# Design review of a nanobody against a NosD domain-containing protein

## The starting design

The starting design was a 117-residue nanobody, modelled against the strands and flanking loops of a NosD domain-containing protein from Pseudomonadota. All structures and outcomes here came from comparing computed interfaces, and none was measured.

Target sequence: MLNNLFVDNGDGLELTRGAAFNLVANNLFTSTKANPEPSQGIEILWGNDNAVVGNKFENYSDGLQINWGKRNYIAYNELTNNSIGFNLTGDGNIFDSNKVHGNRVGVAIRSEKDANARTTLTKNLIWNNGKDIKRCEA

Starting nanobody: QVQLQESGGGLVQPGGSLRLSCAASGSISSKNTVGWYRQAPGKQREPVAISKSSGDTYYAEPVKGRFTISRDNAQNKVYLQMNSLKPEDTAVYYCWLFDRGDVTLSWGQGTQVTVSS

In silico complex, binder last:
Amino acid sequence: MLNNLFVDNGDGLELTRGAAFNLVANNLFTSTKANPEPSQGIEILWGNDNAVVGNKFENYSDGLQINWGKRNYIAYNELTNNSIGFNLTGDGNIFDSNKVHGNRVGVAIRSEKDANARTTLTKNLIWNNGKDIKRCEA
Amino acid sequence: QVQLQESGGGLVQPGGSLRLSCAASGSISSKNTVGWYRQAPGKQREPVAISKSSGDTYYAEPVKGRFTISRDNAQNKVYLQMNSLKPEDTAVYYCWLFDRGDVTLSWGQGTQVTVSS
Repeated sequence: MLNNLFVDNGDGLELTRGAAFNLVANNLFTSTKANPEPSQGIEILWGNDNAVVGNKFENYSDGLQINWGKRNYIAYNELTNNSIGFNLTGDGNIFDSNKVHGNRVGVAIRSEKDANARTTLTKNLIWNNGKDIKRCEA
Repeated sequence: QVQLQESGGGLVQPGGSLRLSCAASGSISSKNTVGWYRQAPGKQREPVAISKSSGDTYYAEPVKGRFTISRDNAQNKVYLQMNSLKPEDTAVYYCWLFDRGDVTLSWGQGTQVTVSS
């Protein structure tokens, strides 16, 4: 998925079980309605070993959602004006050099105890969110 | 903060069935994502099933076709119907709820399921 425009794409682009080694790069994901519940730019649902690089996600309920996807590389993306920028559960994912700003919550870590044990956040710029980083477990 | 309480676990023979229930102390609405995970002895916790706020349901591969998640928002309950049980399904089963409004995740205390001859 290279250099595409996704407008009002409902449940988003899904990377499901068996979706591995995909490159999703340089796309614009945008919603013309403010944060429809639910809406996602991309959902990684048990998808492993994928790369999501240089995309922009705006105006969703979740910019990028991970549900038990592992070892994905998420880098150089911009997430803005979402209700939640990154909404994460999954081990071994790397978030590198992303820009996350202007969201109600920038990064929501839905830890199921060790479910995010090896999550790496490096060189990301996370600013001007209602809450920059939230660990969601009580 | 929502409190969750599982029930319905027990000892069952291979091929048998159990229905787990999870009662929430607070309101469950179409805006909540709910689900089940399990933890077998000596293993990490693993996801079992999700019921998303959209109504869509998803299952981990080992249980697909055998387990069914459902919910009753009017009674604030989540269910897991487990059929064709195998010894590999032996675990403590936990329900969870993700509240999208305040961005919080709640867990139950767990219920033991043992599948053995």

Numbering is sequential along each chain and follows no antibody scheme.

The binder's CDR3 laid Phe98, Val103 and Leu105 across a target surface that included Ile84, Arg110 and Cys136, while its Arg100 paired with target Glu37 and Asp62. Binder Pro47, Ile50 and Trp96 gathered around target Trp68, and binder Tyr58 rested on target Leu45 and Trp46. Further salt bridges joined binder Lys52 to target Glu43 and binder Glu61 to target Arg17.

## Round 1: Gly101→Leu

Gly101, in the binder's CDR3, made a backbone hydrogen bond to target Arg104. With leucine there, the predicted interface was about as good as the original, and the starting design remained the current lead. Leu101 kept the bond, which needs no side chain, and added no contact.

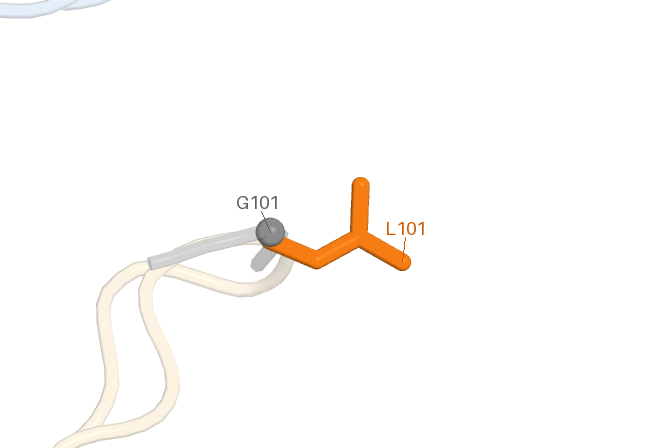
Gly101→Leu, with the old side chain gray and the new one orange; target residues are blue in close-ups, though none is near enough to appear here. Only one of the repeated predictions is pictured each time, with dashes for its possible hydrogen bonds; the text counts only contacts that most of the models share.

## Round 2: Ser54→Asn

Ser54, in CDR2, lay against target Pro38. The mutation to asparagine was predicted to strengthen the interaction, and this variant became the current lead.

Asn54 still touched Pro38. Elsewhere, binder Val103 lost contact with target Val105, and binder Lys64 approached the like-charged target Arg17. These shifts did not explain the gain.

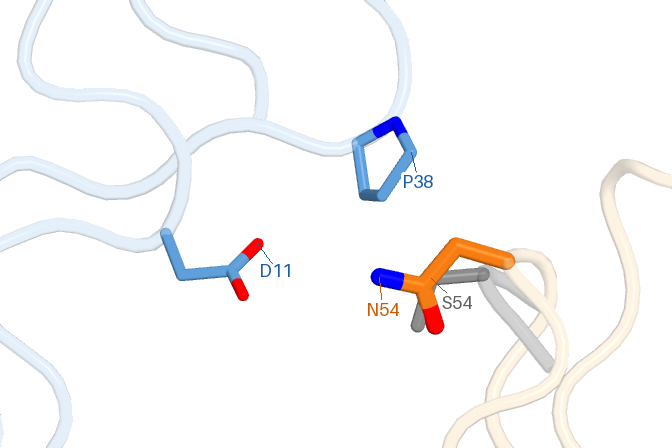
Ser54→Asn beside target Asp11 and Pro38.

## Round 3: Val103→Ile

Val103, in CDR3, nestled against target Ile84 and Lys134. Once it became isoleucine, the modelled interaction was severely undermined, and valine stayed. The variant could not be placed reliably on the target. Isoleucine is only one carbon larger, so the site may have had little spare room.

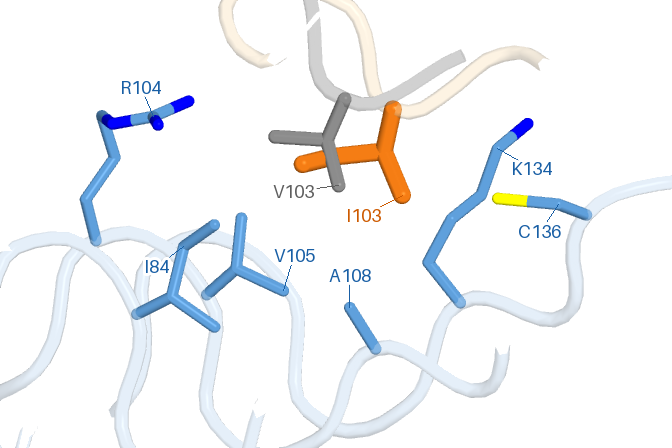
Val103→Ile among target Ile84, Val105, Ala108 and Lys134.

## Round 4: Ser53→Tyr, Tyr58→Lys, Asp102→Ile and Leu105→Phe

Binder Ser53 and Asp102 only grazed target Pro38 and Lys134, respectively. Binder Tyr58 covered target Leu45 and Trp46, while binder Leu105 met target Arg110, Cys136 and Glu137 and paired backbones with Cys136.

Against the current lead, the four mutations lost heavily on predicted binding and were dropped. No dependable binding arrangement emerged. Replacing an aromatic ring with a charge on a hydrophobic patch was a plausible cost, but no single mutation could be blamed.

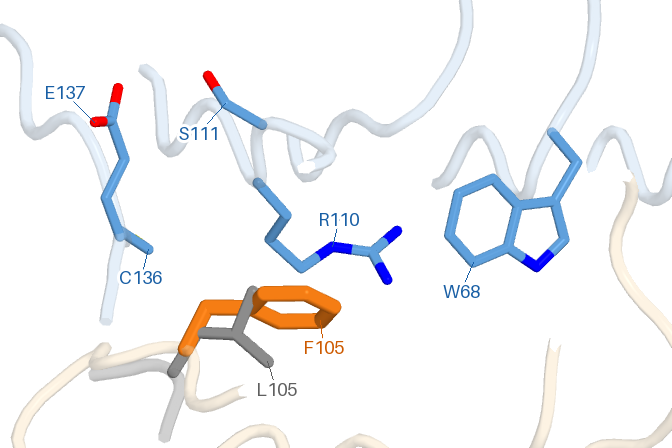
Leu105→Phe with target Trp68, Arg110, Cys136 and Glu137.

## Round 5: Asn54→Asp

Binder Asn54 touched target Pro38. The predicted interface with aspartate was far worse than that of the current lead, so asparagine was retained. The binder's position became uncertain. Since neutral serine and asparagine were both accommodated, repulsion from nearby target Asp11 was a reasonable suspect.

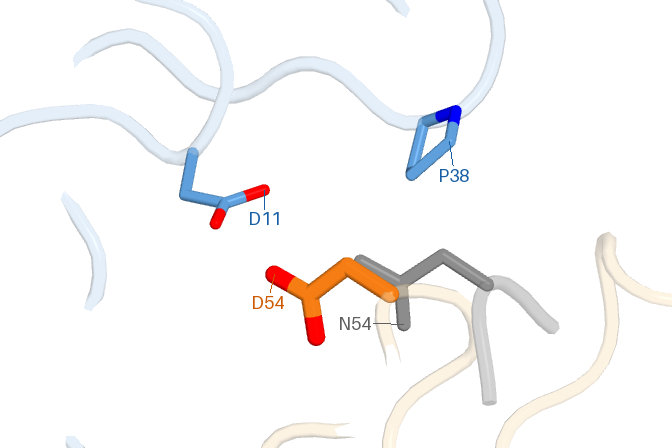
Asn54→Asp near target Asp11 and Pro38.

## Round 6: Arg100→Tyr

Arg100, in CDR3, formed salt bridges with target Glu37 and Asp62 and a backbone hydrogen bond to target Arg104. Tyrosine left the computed interaction about where it was and was not carried forward.

Tyr100 kept the backbone bond, hydrogen-bonded to target Asp62 and Gln65, and leaned on target Asp62 and Ile84. Binder Val103 also regained target Val105. The new contacts apparently offset the lost salt bridges.

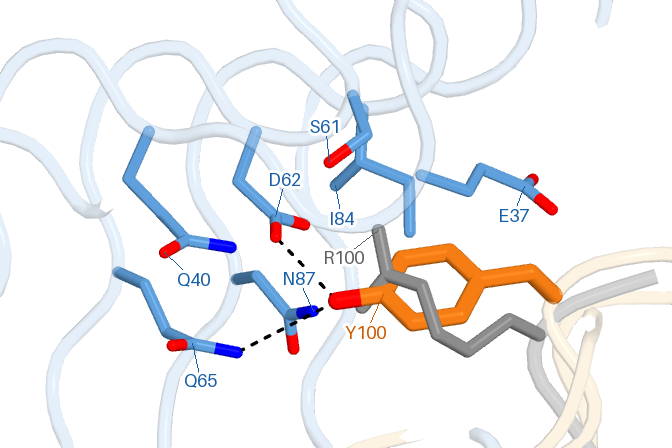
Arg100→Tyr among target Glu37, Asp62, Gln65 and Ile84.

## Round 7: Gly101→Leu

This mutation recurred, now alongside binder Asn54, at the glycine whose backbone bonded to target Arg104. Once it was made, predicted binding was essentially preserved, and the current lead stood. The bond survived again, and binder Pro47 lost contact with target Trp46 at no evident cost.

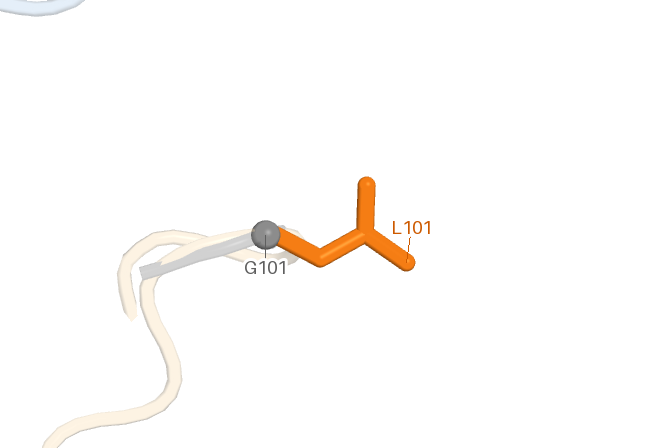
Gly101→Leu, with no target residue close enough to be drawn.

## Round 8: Leu105→Gln

Leu105, in CDR3, lay across target Arg110, Cys136 and Glu137, its backbone bonded to that of Cys136. Glutamine roughly tied with the current lead on predicted binding and was not adopted.

Gln105 kept only the Cys136 packing but hydrogen-bonded to the target backbone at Ser111 and Cys136. In the binder's framework, Tyr37 and Gln39 picked up target Glu112 and Asp114, respectively. These gains may have balanced the losses, which included binder Tyr59's bond to target Arg17.

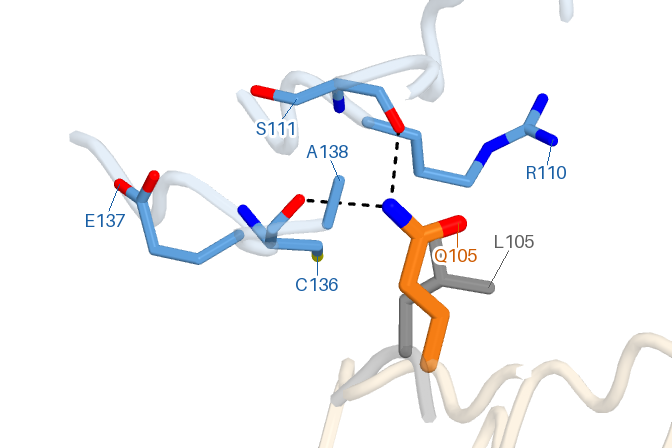
Leu105→Gln beside target Arg110, Ser111, Cys136 and Glu137.

## Round 9: Leu105→Ile

The same leucine, resting on target Arg110, Cys136 and Glu137, was exchanged for its isomer. The modelled interface was likely equal to that of the current lead, which stayed in place. Ile105 reproduced all the packing and the backbone bond, suggesting that the position of the branch mattered little here.

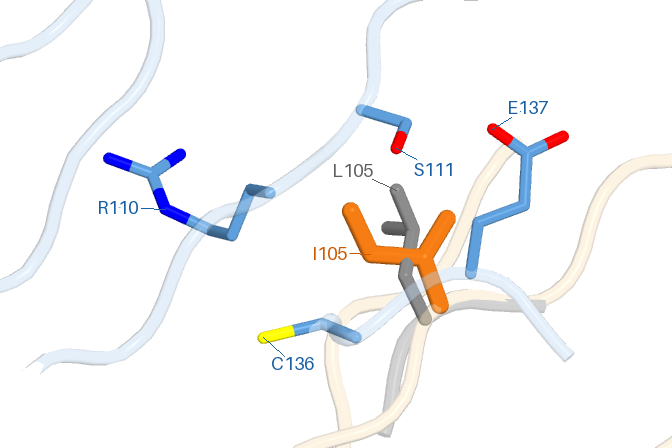
Leu105→Ile with target Arg110, Ser111, Cys136 and Glu137.

## Round 10: Arg100→Met

Methionine replaced the binder arginine that bridged to target Glu37 and Asp62. This was predicted to weaken the interaction greatly, and the mutation was discarded. No trustworthy model of the complex resulted. Arginine and tyrosine could both donate a hydrogen bond to Asp62, whereas methionine could not, which may have left that carboxylate without a partner.

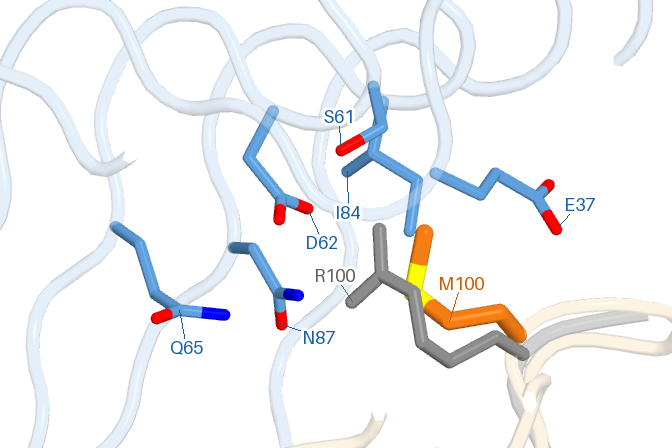
Arg100→Met among target Glu37, Asp62, Gln65 and Ile84.

## Round 11: Tyr59→Thr, Trp96→Thr, Val103→Phe and Thr104→Ile

Binder Tyr59 made a backbone hydrogen bond to target Arg17, and binder Trp96 met target Trp68. Binder Val103 sat against target Ile84 and Lys134, while its neighbour Thr104 brushed target Lys134 and Cys136.

With all four mutations made, the expected interaction was badly undermined, and none was kept. The binder had no well-defined placement. Lost aromatic packing at position 96 or crowding at 103 could have contributed, but the effects were not separable.

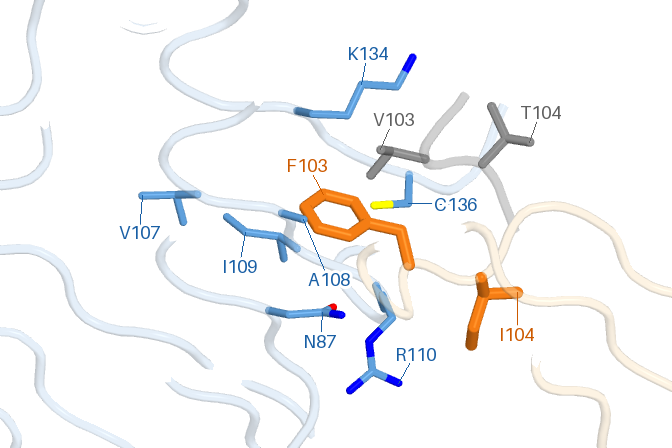
Val103→Phe and Thr104→Ile, laid onto the earlier design's pose near target Ala108, Arg110, Lys134 and Cys136.

## Round 12: Ser53→Phe, Tyr59→Ser, Phe98→Tyr and Gly101→Gln

Binder Ser53 skimmed target Pro38, and binder Phe98 pressed on target Arg110 and Cys136. Binder Tyr59 and Gly101 made backbone hydrogen bonds to target Arg17 and Arg104, respectively.

Against the current lead, this set lost by a wide margin on computed binding and was set aside. Its contacts were too uncertain to read. A bulky ring at position 53 or an added hydroxyl at 98 might have fitted poorly, though neither was tested alone.

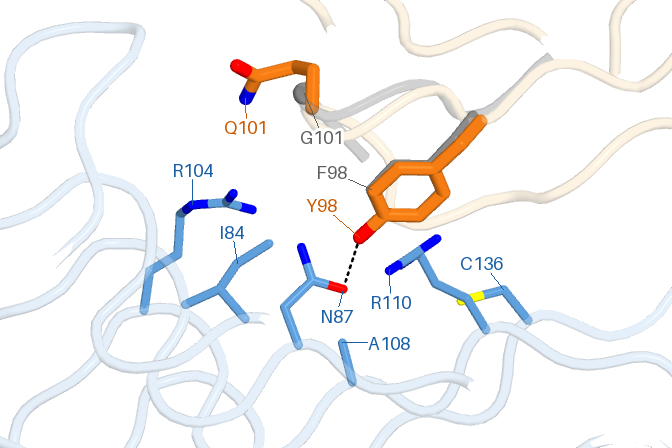
Phe98→Tyr and Gly101→Gln with target Ile84, Arg104, Arg110 and Cys136.

## Round 13: Tyr58→Trp

Tyr58, in CDR2, rested on target Leu45 and Trp46. The predicted interface with tryptophan was much poorer than that of the current lead, so tyrosine remained. The variant found no convincing seat on the target, perhaps because the larger double ring did not fit this patch.

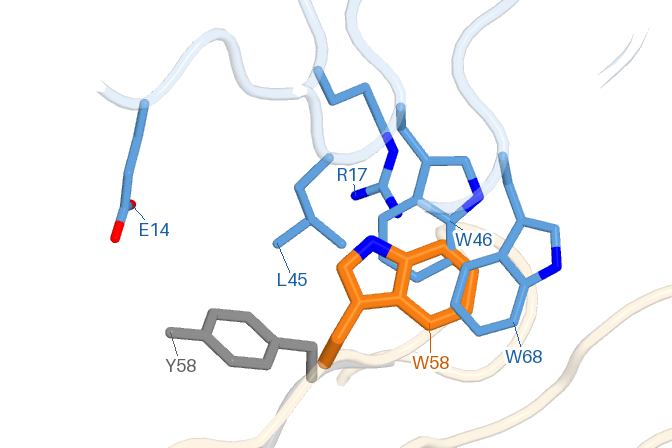
Tyr58→Trp, laid onto the earlier design's pose beside target Arg17, Leu45 and Trp46.

## Round 14: Phe98→Leu

Phe98, in CDR3, contacted target Arg110 and Cys136. Leucine sharply weakened the modelled interaction and was rejected. The complex could not be predicted with confidence. A flat ring can lie along an arginine side chain, and the smaller, branched leucine probably could not cover the same surface.

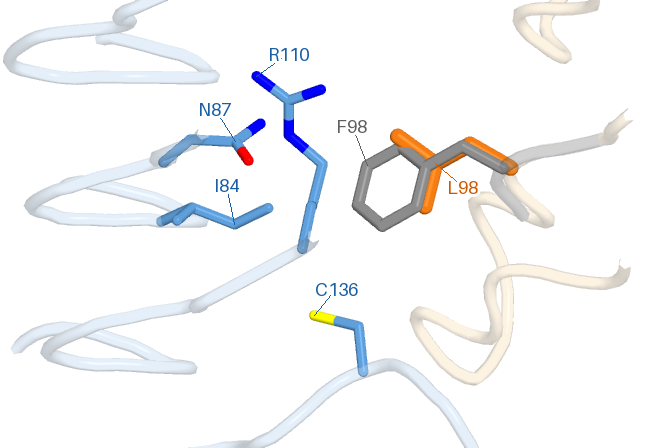
Phe98→Leu, laid onto the earlier design's pose among target Ile84, Asn87, Arg110 and Cys136.

## Round 15: Gly101→Gln

Binder Gly101 offered only its backbone bond to target Arg104. Once glutamine was introduced, predicted binding held about level, and the current lead was unchanged. The bond persisted, and binder Phe98 gained contact with target Asn87. Like leucine, glutamine seemed to find nothing for its side chain to engage.

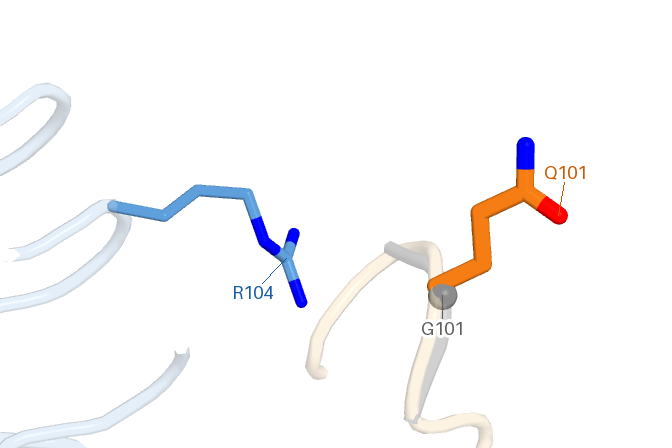
Gly101→Gln beside target Arg104.

## Round 16: Lys31→Thr, Tyr59→Asn, Arg100→Tyr and Leu105→Met

Lys31, in CDR1, scarcely reached target Glu37, and binder Tyr59 made its backbone bond to target Arg17. Binder Arg100 bridged to target Glu37 and Asp62, while binder Leu105 covered target Arg110, Cys136 and Glu137.

The combination won on predicted binding and became the current lead, carrying all four mutations forward.

Tyr100 hydrogen-bonded to target Asp62 and Gln65 and lay against target Pro38, Asp62 and Ile84. Asn59 and Met105 preserved their predecessors' contacts. Target Pro38 was lightly touched by Thr31 and now met binder Ser53 in place of Asn54. Because Arg100→Tyr alone had only tied, the gain presumably involved at least one of the other mutations, but the contacts did not reveal which.

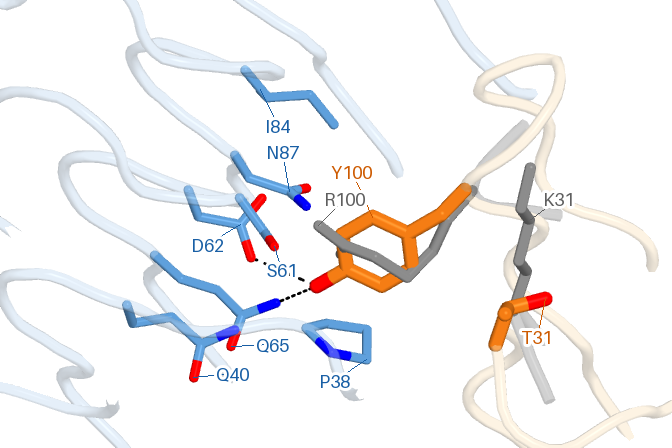
Arg100→Tyr and Lys31→Thr with target Pro38, Asp62, Gln65 and Ile84.

## Round 17: Thr33→Glu

Thr33, in CDR1, had no consistent contact with the target. The predicted interface with glutamate was better than that of the current lead, and the mutation was kept.

Glu33 formed a salt bridge with target Arg110 and a hydrogen bond to target Gln65, which also gained a bond from binder Lys52. The longer, acidic side chain probably helped by reaching polar partners that threonine could not.

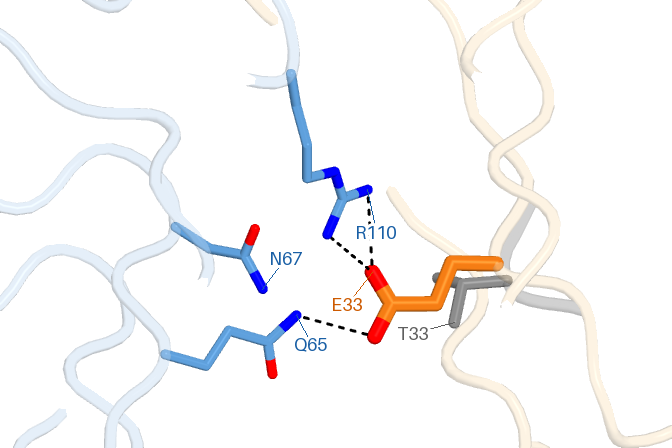
Thr33→Glu with target Gln65, Asn67 and Arg110.

## The final design

The best design overall came from round 17 and carried Lys31→Thr, Thr33→Glu, Ser54→Asn, Tyr59→Asn, Arg100→Tyr and Leu105→Met. Its interface was modelled with confidence, and its predicted binding was far better than that of the starting design.

Final nanobody: QVQLQESGGGLVQPGGSLRLSCAASGSISSTNEVGWYRQAPGKQREPVAISKSNGDTYNAEPVKGRFTISRDNAQNKVYLQMNSLKPEDTAVYYCWLFDYGDVTMSWGQGTQVTVSS

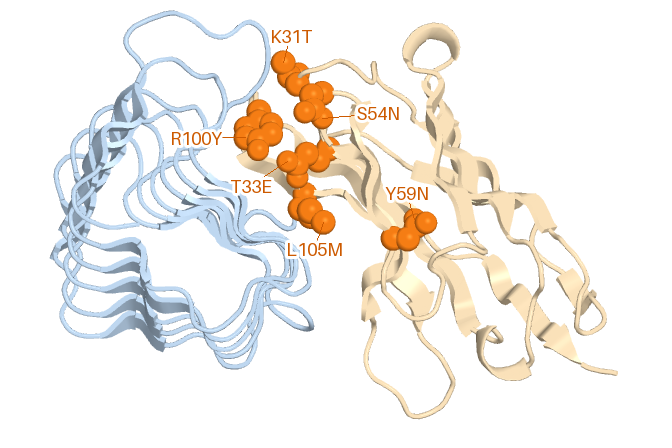
The whole final complex, with the target pale blue, the binder pale orange and side chains that differ from the start as orange spheres.

## What this target wants from a binder

The predictions favored a closely fitted hydrophobic set: binder Tyr58 on target Leu45 and Trp46, binder Phe98 on target Ile84 and Arg110, and binder Val103 on target Ile84, Val105 and Lys134. One conservative mutation at each was very costly, which argued against enlarging positions 58 and 103 or removing the ring at 98. Binder Pro47, Ile50 and Trp96 surrounded target Trp68 in both the starting and final designs, although none was mutated alone.

Among polar contacts, the models favored glutamate at binder position 33, facing target Arg110 and Gln65, and retained binder Lys52 opposite target Glu43. Binder position 100 appeared to need a side chain able to bond with target Asp62, as arginine and tyrosine did and methionine could not. At binder position 54, near target Asp11, neutral asparagine was preferred and aspartate was the residue to avoid.

The predictions allowed more freedom where backbone hydrogen bonds were involved. Binder position 101 accepted glycine, leucine or glutamine, and position 105 accepted leucine, isoleucine, glutamine or, in combination, methionine. No single mutation at either improved predicted binding.